# Mutating a minibinder against a putative BTB/POZ domain protein from Trichinella nativa

Target sequence: MADSQDDLSTSAEECSPVNQNCILMRTAQRLEEFYRKGLMCDVCLITGHKRIQAHRVVLAAASDYFHALFTTNMKESLSDEVHIGSIDPDILEAIITYCYSGVIEVNEMNVENLFQGASMLQVPSVVDRCSELLIEKLHPSNCIGIRSFADRNGCDVLMDAAEKFVYVSK

Starting binder: GPERISKEEIARLLRKLIRIDDDAEARRAARAFVKYALERVEGDEEVKKHLGKLKYMLTFEYPLEEIKGYMEKFIKFLEQ

The two are predicted to dock like this:
Amino acid sequence: MADSQDDLSTSAEECSPVNQNCILMRTAQRLEEFYRKGLMCDVCLITGHKRIQAHRVVLAAASDYFHALFTTNMKESLSDEVHIGSIDPDILEAIITYCYSGVIEVNEMNVENLFQGASMLQVPSVVDRCSELLIEKLHPSNCIGIRSFADRNGCDVLMDAAEKFVYVSK
Amino acid sequence: GPERISKEEIARLLRKLIRIDDDAEARRAARAFVKYALERVEGDEEVKKHLGKLKYMLTFEYPLEEIKGYMEKFIKFLEQ
Repeated sequence: MADSQDDLSTSAEECSPVNQNCILMRTAQRLEEFYRKGLMCDVCLITGHKRIQAHRVVLAAASDYFHALFTTNMKESLSDEVHIGSIDPDILEAIITYCYSGVIEVNEMNVENLFQGASMLQVPSVVDRCSELLIEKLHPSNCIGIRSFADRNGCDVLMDAAEKFVYVSK
Repeated sequence: GPERISKEEIARLLRKLIRIDDDAEARRAARAFVKYALERVEGDEEVKKHLGKLKYMLTFEYPLEEIKGYMEKFIKFLEQ
């Protein structure tokens, strides 16, 4: 039962950051596996033609929208099903998968819808990824349009970058 | 689901869009076309990429001349 301290003392400096994160990495890998296999899921998200099985604790941890939804005494907080009709089904699935994997592809085809969906679900890391793509893509041909998009969506980081680009490109 | 749209029909509609001179009308028609076509293209990832590029150029307000230039490239792809 008791672990020997002698084995740990010689590698303490090298192992400390990695050893402190081992259980977190294993937990994350297992939760992603459970998601992909549909194991131990306790909520189903209903969106258009898609039904997405997931875990309340994971969604609440990754999303302030789901955090609020699942920690109140509202009917939705007690239901096995949650209806989300305002987000494109493929976009919702990508964001939910991101909550488990930390991986999401952002491209010209999906950036507008991903930005809006992630904003609604309050998943700021995805909003930031969308903003980073748009900042990278700034060009004289699109900078006024990107500025308009930032204004409509209240994205200060993107607005600041677009305004600086417009000023420099006059 | 909605009926599929052929590459020939996409090219025909793009040619009609290119002929619209009024900027606001051209953009409105182009956005309606992209939405319509994306709903009806299954399994053709290259066509989806081109439609996605058009959507991007419309969303971020590229000059109409550049959008129409891209439409011409898209037609060439469709007819190869």

The structures and outcomes described here were computed with a structural model, and they remain predictions that no measurement has verified.

## The loop and the ends of its flanking helices

The first design combined E61R and E66A. The binder's loop residue E61 lay against target G145, and E66, in helix 4, hydrogen-bonded to target S141. Together the mutations sharply decreased predicted affinity. R61 gained a hydrogen bond to target S148 but brought its positive charge near target R152, while A66 made no steady contact. Repulsion and the lost bond may both have contributed.

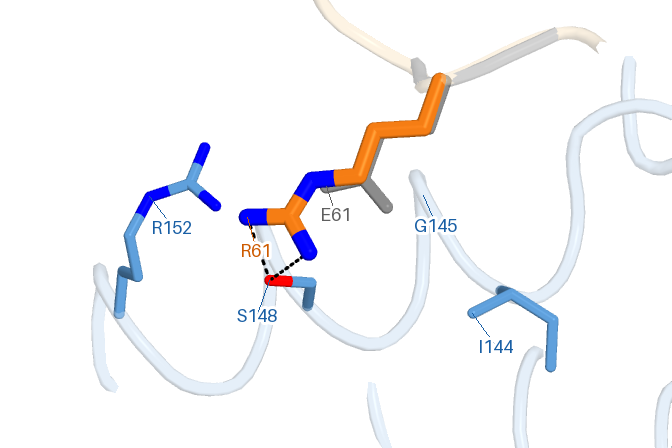
E61R beside target G145, S148 and R152, with the old side chain gray, the new one orange and target residues blue. Here and below, any dashes link polar atoms that lie close in one sampled model; only those that persist from model to model count as bonds in the text.

The starting binder remained the parent, the best design so far, and next received Y56F and Y62R. Y56, in helix 3, packed on target E108 and V111; Y62, in the loop, lay on target S141 and N142 and hydrogen-bonded to the latter. All told, this variant was predicted to bind much more weakly. The model could not place it reliably, so no contacts explained the loss.

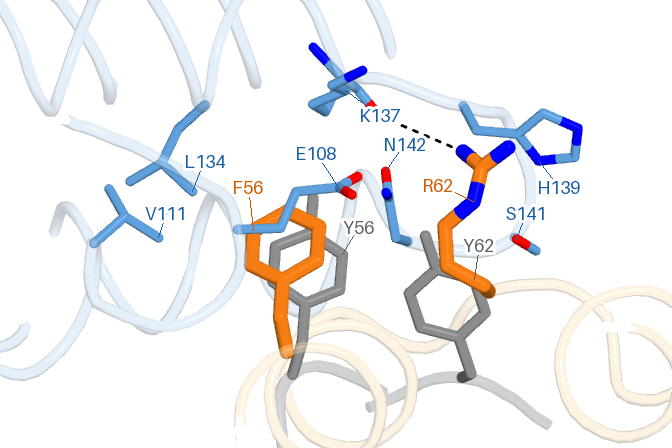
Y56F and Y62R with target E108, V111, S141 and N142.

Then came K55G and E61D. K55, in helix 3, only grazed target M109, E112 and N113, while E61 rested on G145. The modelled grip loosened greatly. The binder sat differently, with G55 brushing target S141 and N142, and D61 near target E108 and M109. Glycine tends to destabilize helices, which might have encouraged the shift.

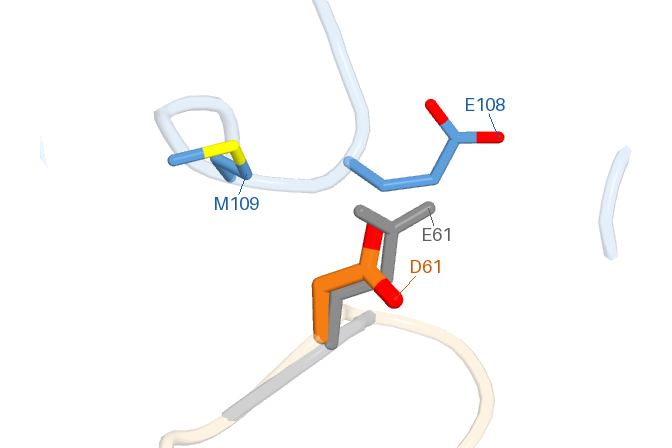
E61D near target E108 and M109, with the old binder laid onto the new pose.

E61K and Y62F altered the neighboring loop residues that faced target G145, S141 and N142. Relative to the parent, predicted binding deteriorated badly. Like arginine, K61 hydrogen-bonded to target S148 and put a positive charge beside R152. F62 kept its packing but, lacking a hydroxyl, lost the bond to N142. Either defect could have mattered.

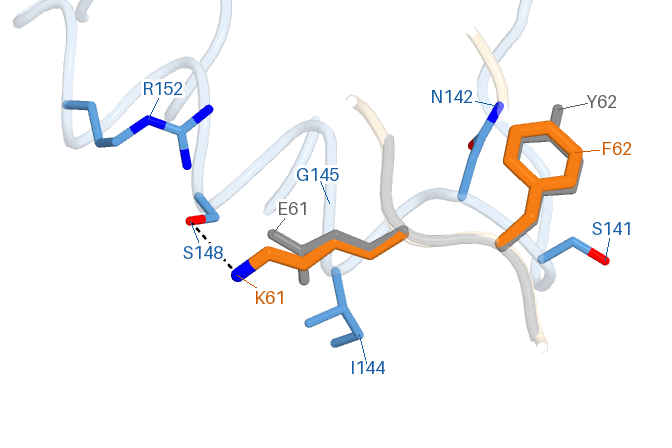
E61K and Y62F with target S141, N142, G145, S148 and R152.

K55R and E61D revisited the lysine skimming target M109 and the glutamate on G145. As a result of the pair, computed affinity decreased. R55 hydrogen-bonded to the M109 backbone and D61 still lay on G145, so the contacts offered no clear cause. The drop was smaller than with K55G and E61D, suggesting that arginine suited position 55 better than glycine.

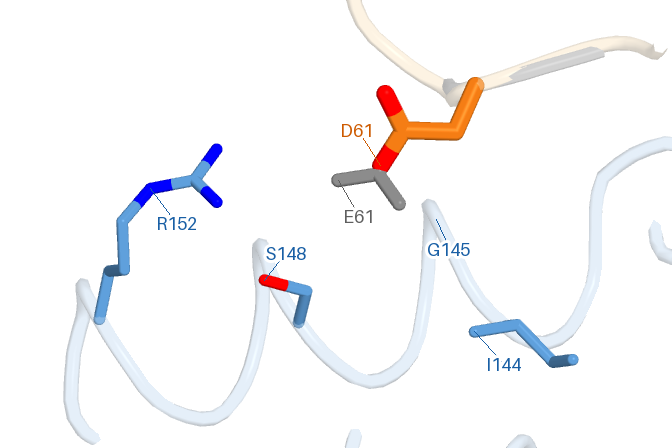
E61D beside target G145, S148 and R152.

P63Y replaced the loop proline that packed on target S141. This variant was expected to bind far less tightly than the parent. Y63 still touched S141, and binder K53 gained packing on target E108, but binder Y62 lost its packing on S141. The rigid proline had probably helped hold the loop in shape.

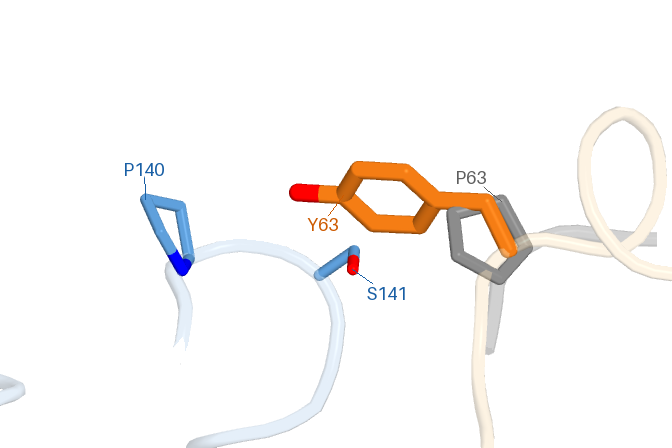
P63Y beside target P140 and S141.

## The surface around target M109 and E112

L38V and T59A came next. L38, in helix 2, scarcely reached target M109, while T59, in helix 3, packed on target E112 and hydrogen-bonded to it. The mutations increased predicted affinity, and this design became the parent. V38 packed on M109, A59 only grazed E112, and binder Y56 gained contact with target L134 and K137. The smaller side chains may have let the binder settle closer, though their contributions could not be separated.

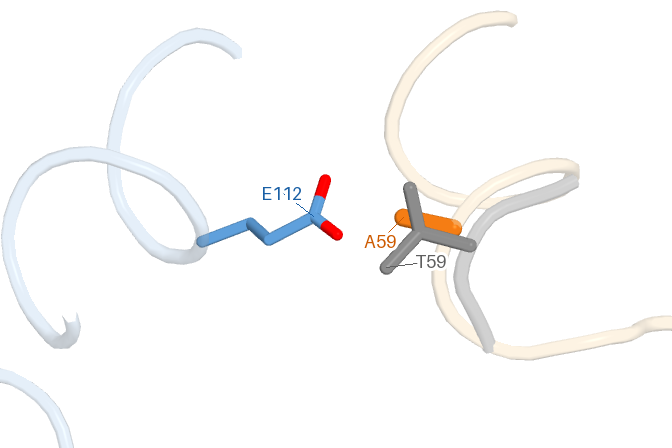
T59A beside target E112.

K48M changed a helix 3 lysine that made only glancing contact with target M109. The variant was predicted to bind more strongly and was carried forward. M48 hardly touched M109 either, so the contacts did not explain the gain. An uncharged side chain may simply have been more comfortable near that methionine.

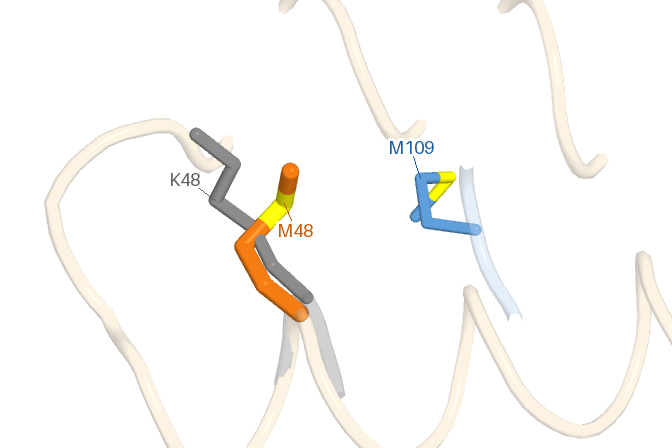
K48M near target M109.

L51I and K55L both fell in helix 3. L51 brushed target M109, while in this parent K55 packed on M109 and hydrogen-bonded to its backbone. The computed grip loosened drastically, and no dependable binding arrangement emerged. Leucine could not supply the lysine's hydrogen bond, and β-branched isoleucine suits helices less well than leucine, so either might have been responsible.

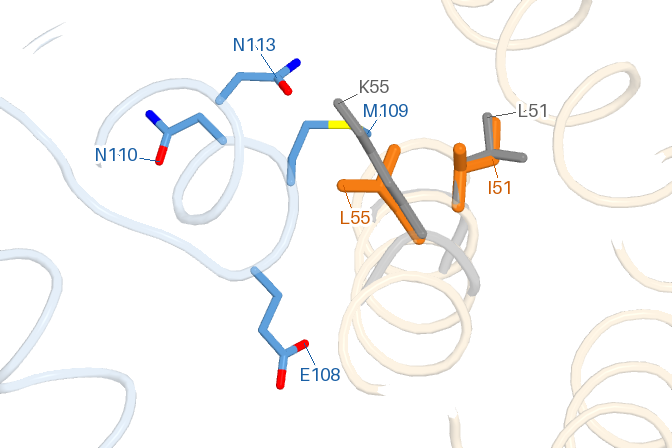
L51I and K55L near target E108, M109, N110 and N113, with the variant laid onto the earlier design's pose.

L51V and K53I changed the same peripheral leucine and the helix 3 lysine that formed a salt bridge with target E108. Modelled binding deteriorated steeply. V51 made no steady contact, and I53 merely grazed target M109. Binder K49 moved onto M109, and K55 traded its backbone bond for target E112 and N113. Meanwhile, binder V38 lost M109 and Y56 lost target L134. Removing the salt bridge plausibly let the helix slip, although the added β-branching could also have contributed.

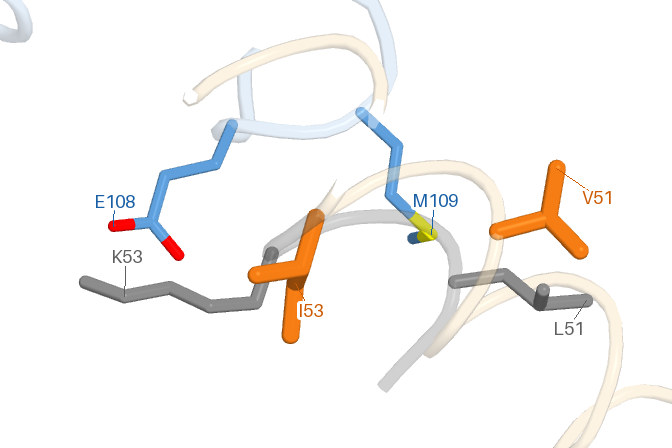
L51V and K53I near target E108 and M109.

## The patch around target V111 and L134, and its edges

V38F and Y56M changed the valine on target M109 and the tyrosine spanning target E108, V111, L134 and K137. Expected affinity fell a long way. F38 still packed on M109, but M56 kept only E108 and K137. Binder K53 lost its salt bridge to E108, while K55 gained one to target E112. Methionine apparently covered the hydrophobic patch poorly, though the bulk of F38 might also have displaced the binder.

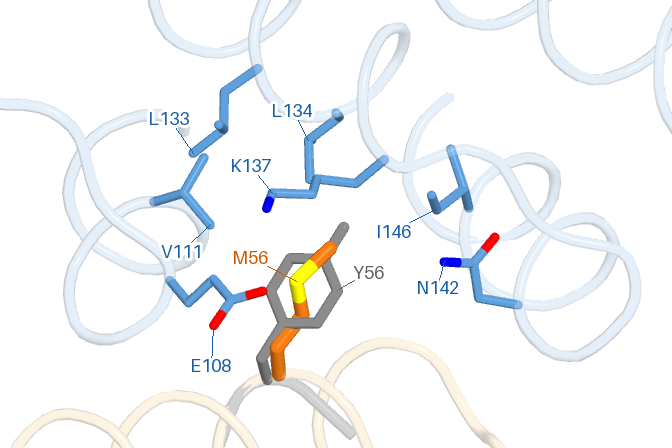
Y56M among target E108, V111, L134 and K137.

Y56F and Y70H paired that same tyrosine with one in helix 4 that had no steady target contact. This design was predicted to bind more tightly and became the parent. F56 retained the tyrosine's packing partners, and H70 stayed clear of the interface. Shedding a hydroxyl may have suited the greasy surface of V111 and L134, but an indirect effect of H70 could not be excluded. The result also cast suspicion on Y62R in the earlier pairing with Y56F, although that parent differed.

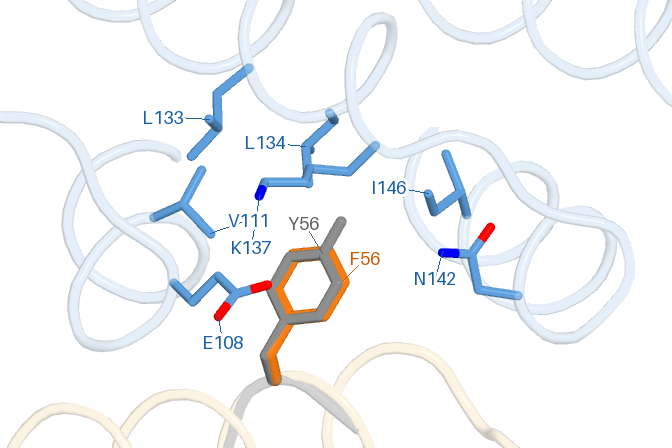
Y56F among target E108, V111, L134 and K137.

F56V, made alone, replaced the ring lying across target E108, V111, L134 and K137. It greatly decreased predicted affinity, and the model found no convincing way to seat the binder. Valine was probably too short to span the patch.

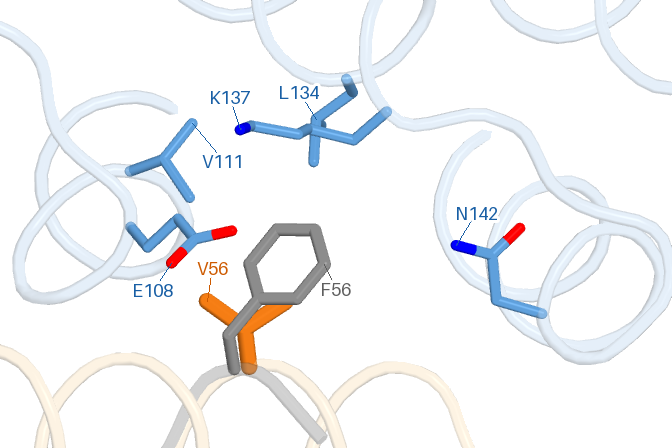
F56V with target E108, V111, L134 and K137.

K53R and A59V changed the lysine paired with target E108 and the alanine that by then packed on target E112. Overall, the variant was predicted to bind about as well as the parent, which was retained. R53 preserved the salt bridge and V59 the packing. Position 53 seemed to accept either positive side chain, and position 59 either small nonpolar one.

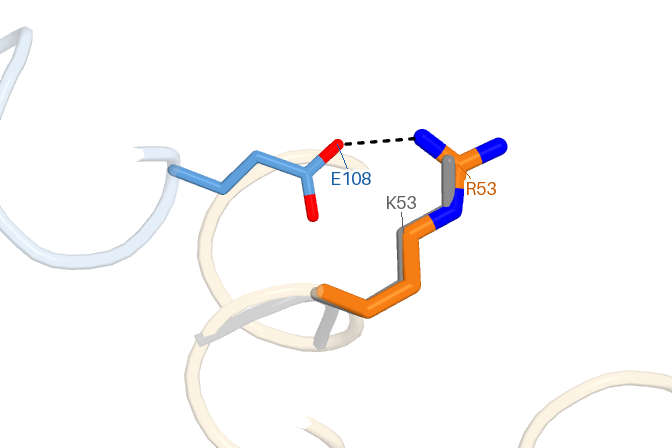
K53R beside target E108.

F56S and F60Y altered both phenylalanines of helix 3 that shared target V111 and L134; F60 also reached target I146 and F149. The modelled grip loosened severely, with no trustworthy placement of the binder. Serine removed the ring at 56, and tyrosine added a hydroxyl in hydrophobic surroundings. Given F56V, the serine could have accounted for the loss alone, leaving the cost of F60Y unknown.

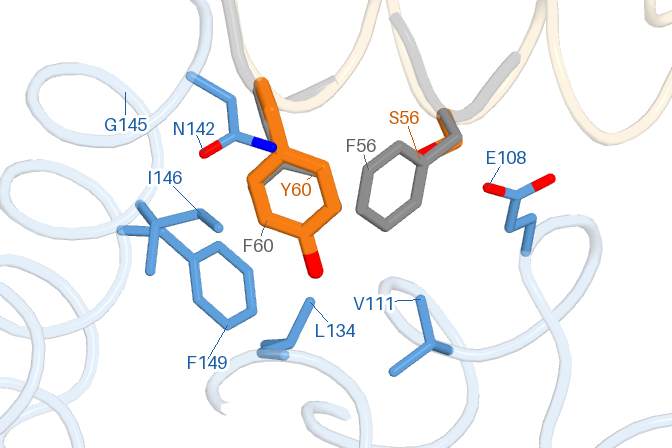
F56S and F60Y with target V111, L134, I146 and F149, the variant laid onto the earlier design's pose.

E61M replaced the loop glutamate, which in this parent lay on target G145 and formed a salt bridge with target R152. Predicted binding persisted essentially unchanged, and the parent was kept. M61 stayed on G145 without the salt bridge. An acid therefore seemed dispensable here, and the earlier results were consistent with a preference for a long side chain that was not positive.

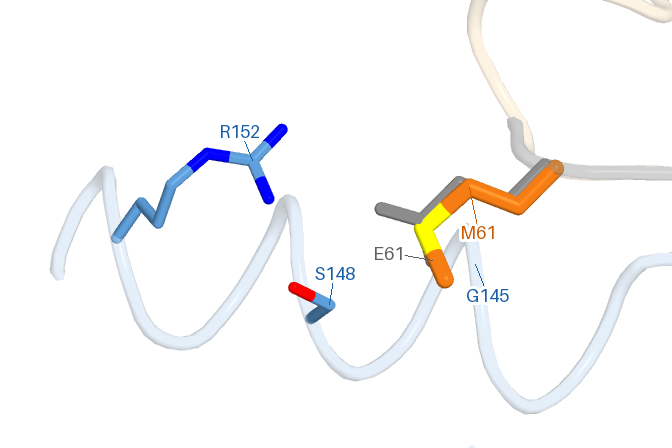
E61M beside target G145, S148 and R152.

F56I and P63L changed the ring over target V111 and L134 and the proline on target S141. Computed affinity dropped sharply, and the binder's position became too uncertain to interpret. Both mutations echoed earlier losses, one removing the aromatic ring and the other the loop's constraint, so neither could take all the blame.

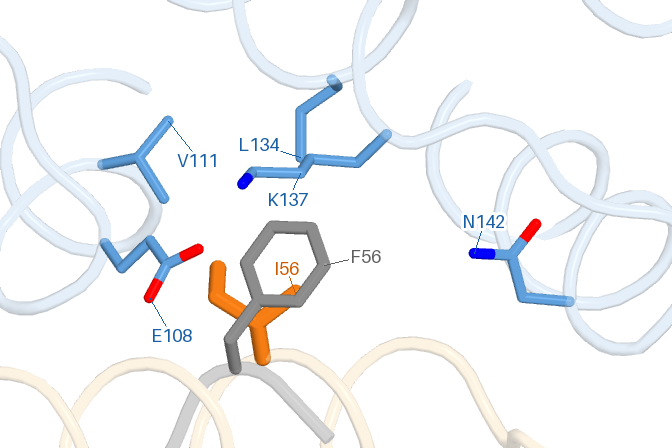
F56I with target E108, V111, L134 and K137.

## What the target wants from a binder

The best design carried L38V, K48M, Y56F, T59A and Y70H. It was predicted to bind far better than the starting binder, with a confidently modelled interface.

Final binder: GPERISKEEIARLLRKLIRIDDDAEARRAARAFVKYAVERVEGDEEVMKHLGKLKFMLAFEYPLEEIKGHMEKFIKFLEQ

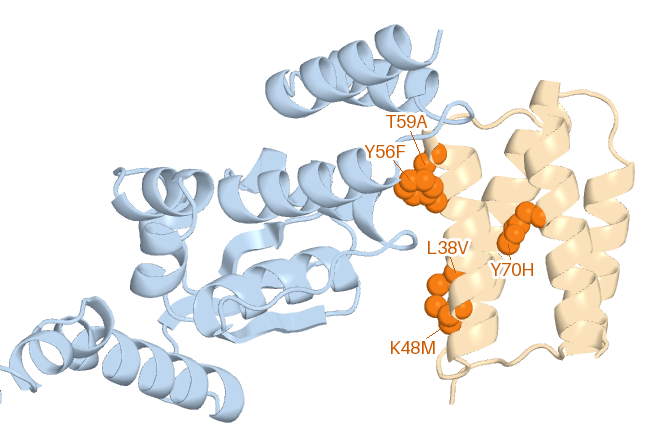
The final complex, with the target pale blue, the binder pale orange and the side chains that differ from the start as orange spheres.

The predictions favor aromatic rings at binder positions 56 and 60, covering target V111, L134, I146 and F149. The evidence was strongest at 56, where every design without a ring fared much worse; F60 was never changed alone. Around these rings, they favor a positive side chain at 53 for target E108, lysine at 55 for the M109 backbone, valine at 38 and methionine at 48 near M109, and a small nonpolar residue at 59 against E112.

In and beside the loop, they favor keeping Y62, P63 and E66 against target S141 and N142, with glutamate or methionine at 61 over G145. They argue against a positive charge near target R152, loss of the proline, and glycine at 55 or β-branched residues at 51 and 53. Apart from the proline, those warnings came from paired mutations and are less certain.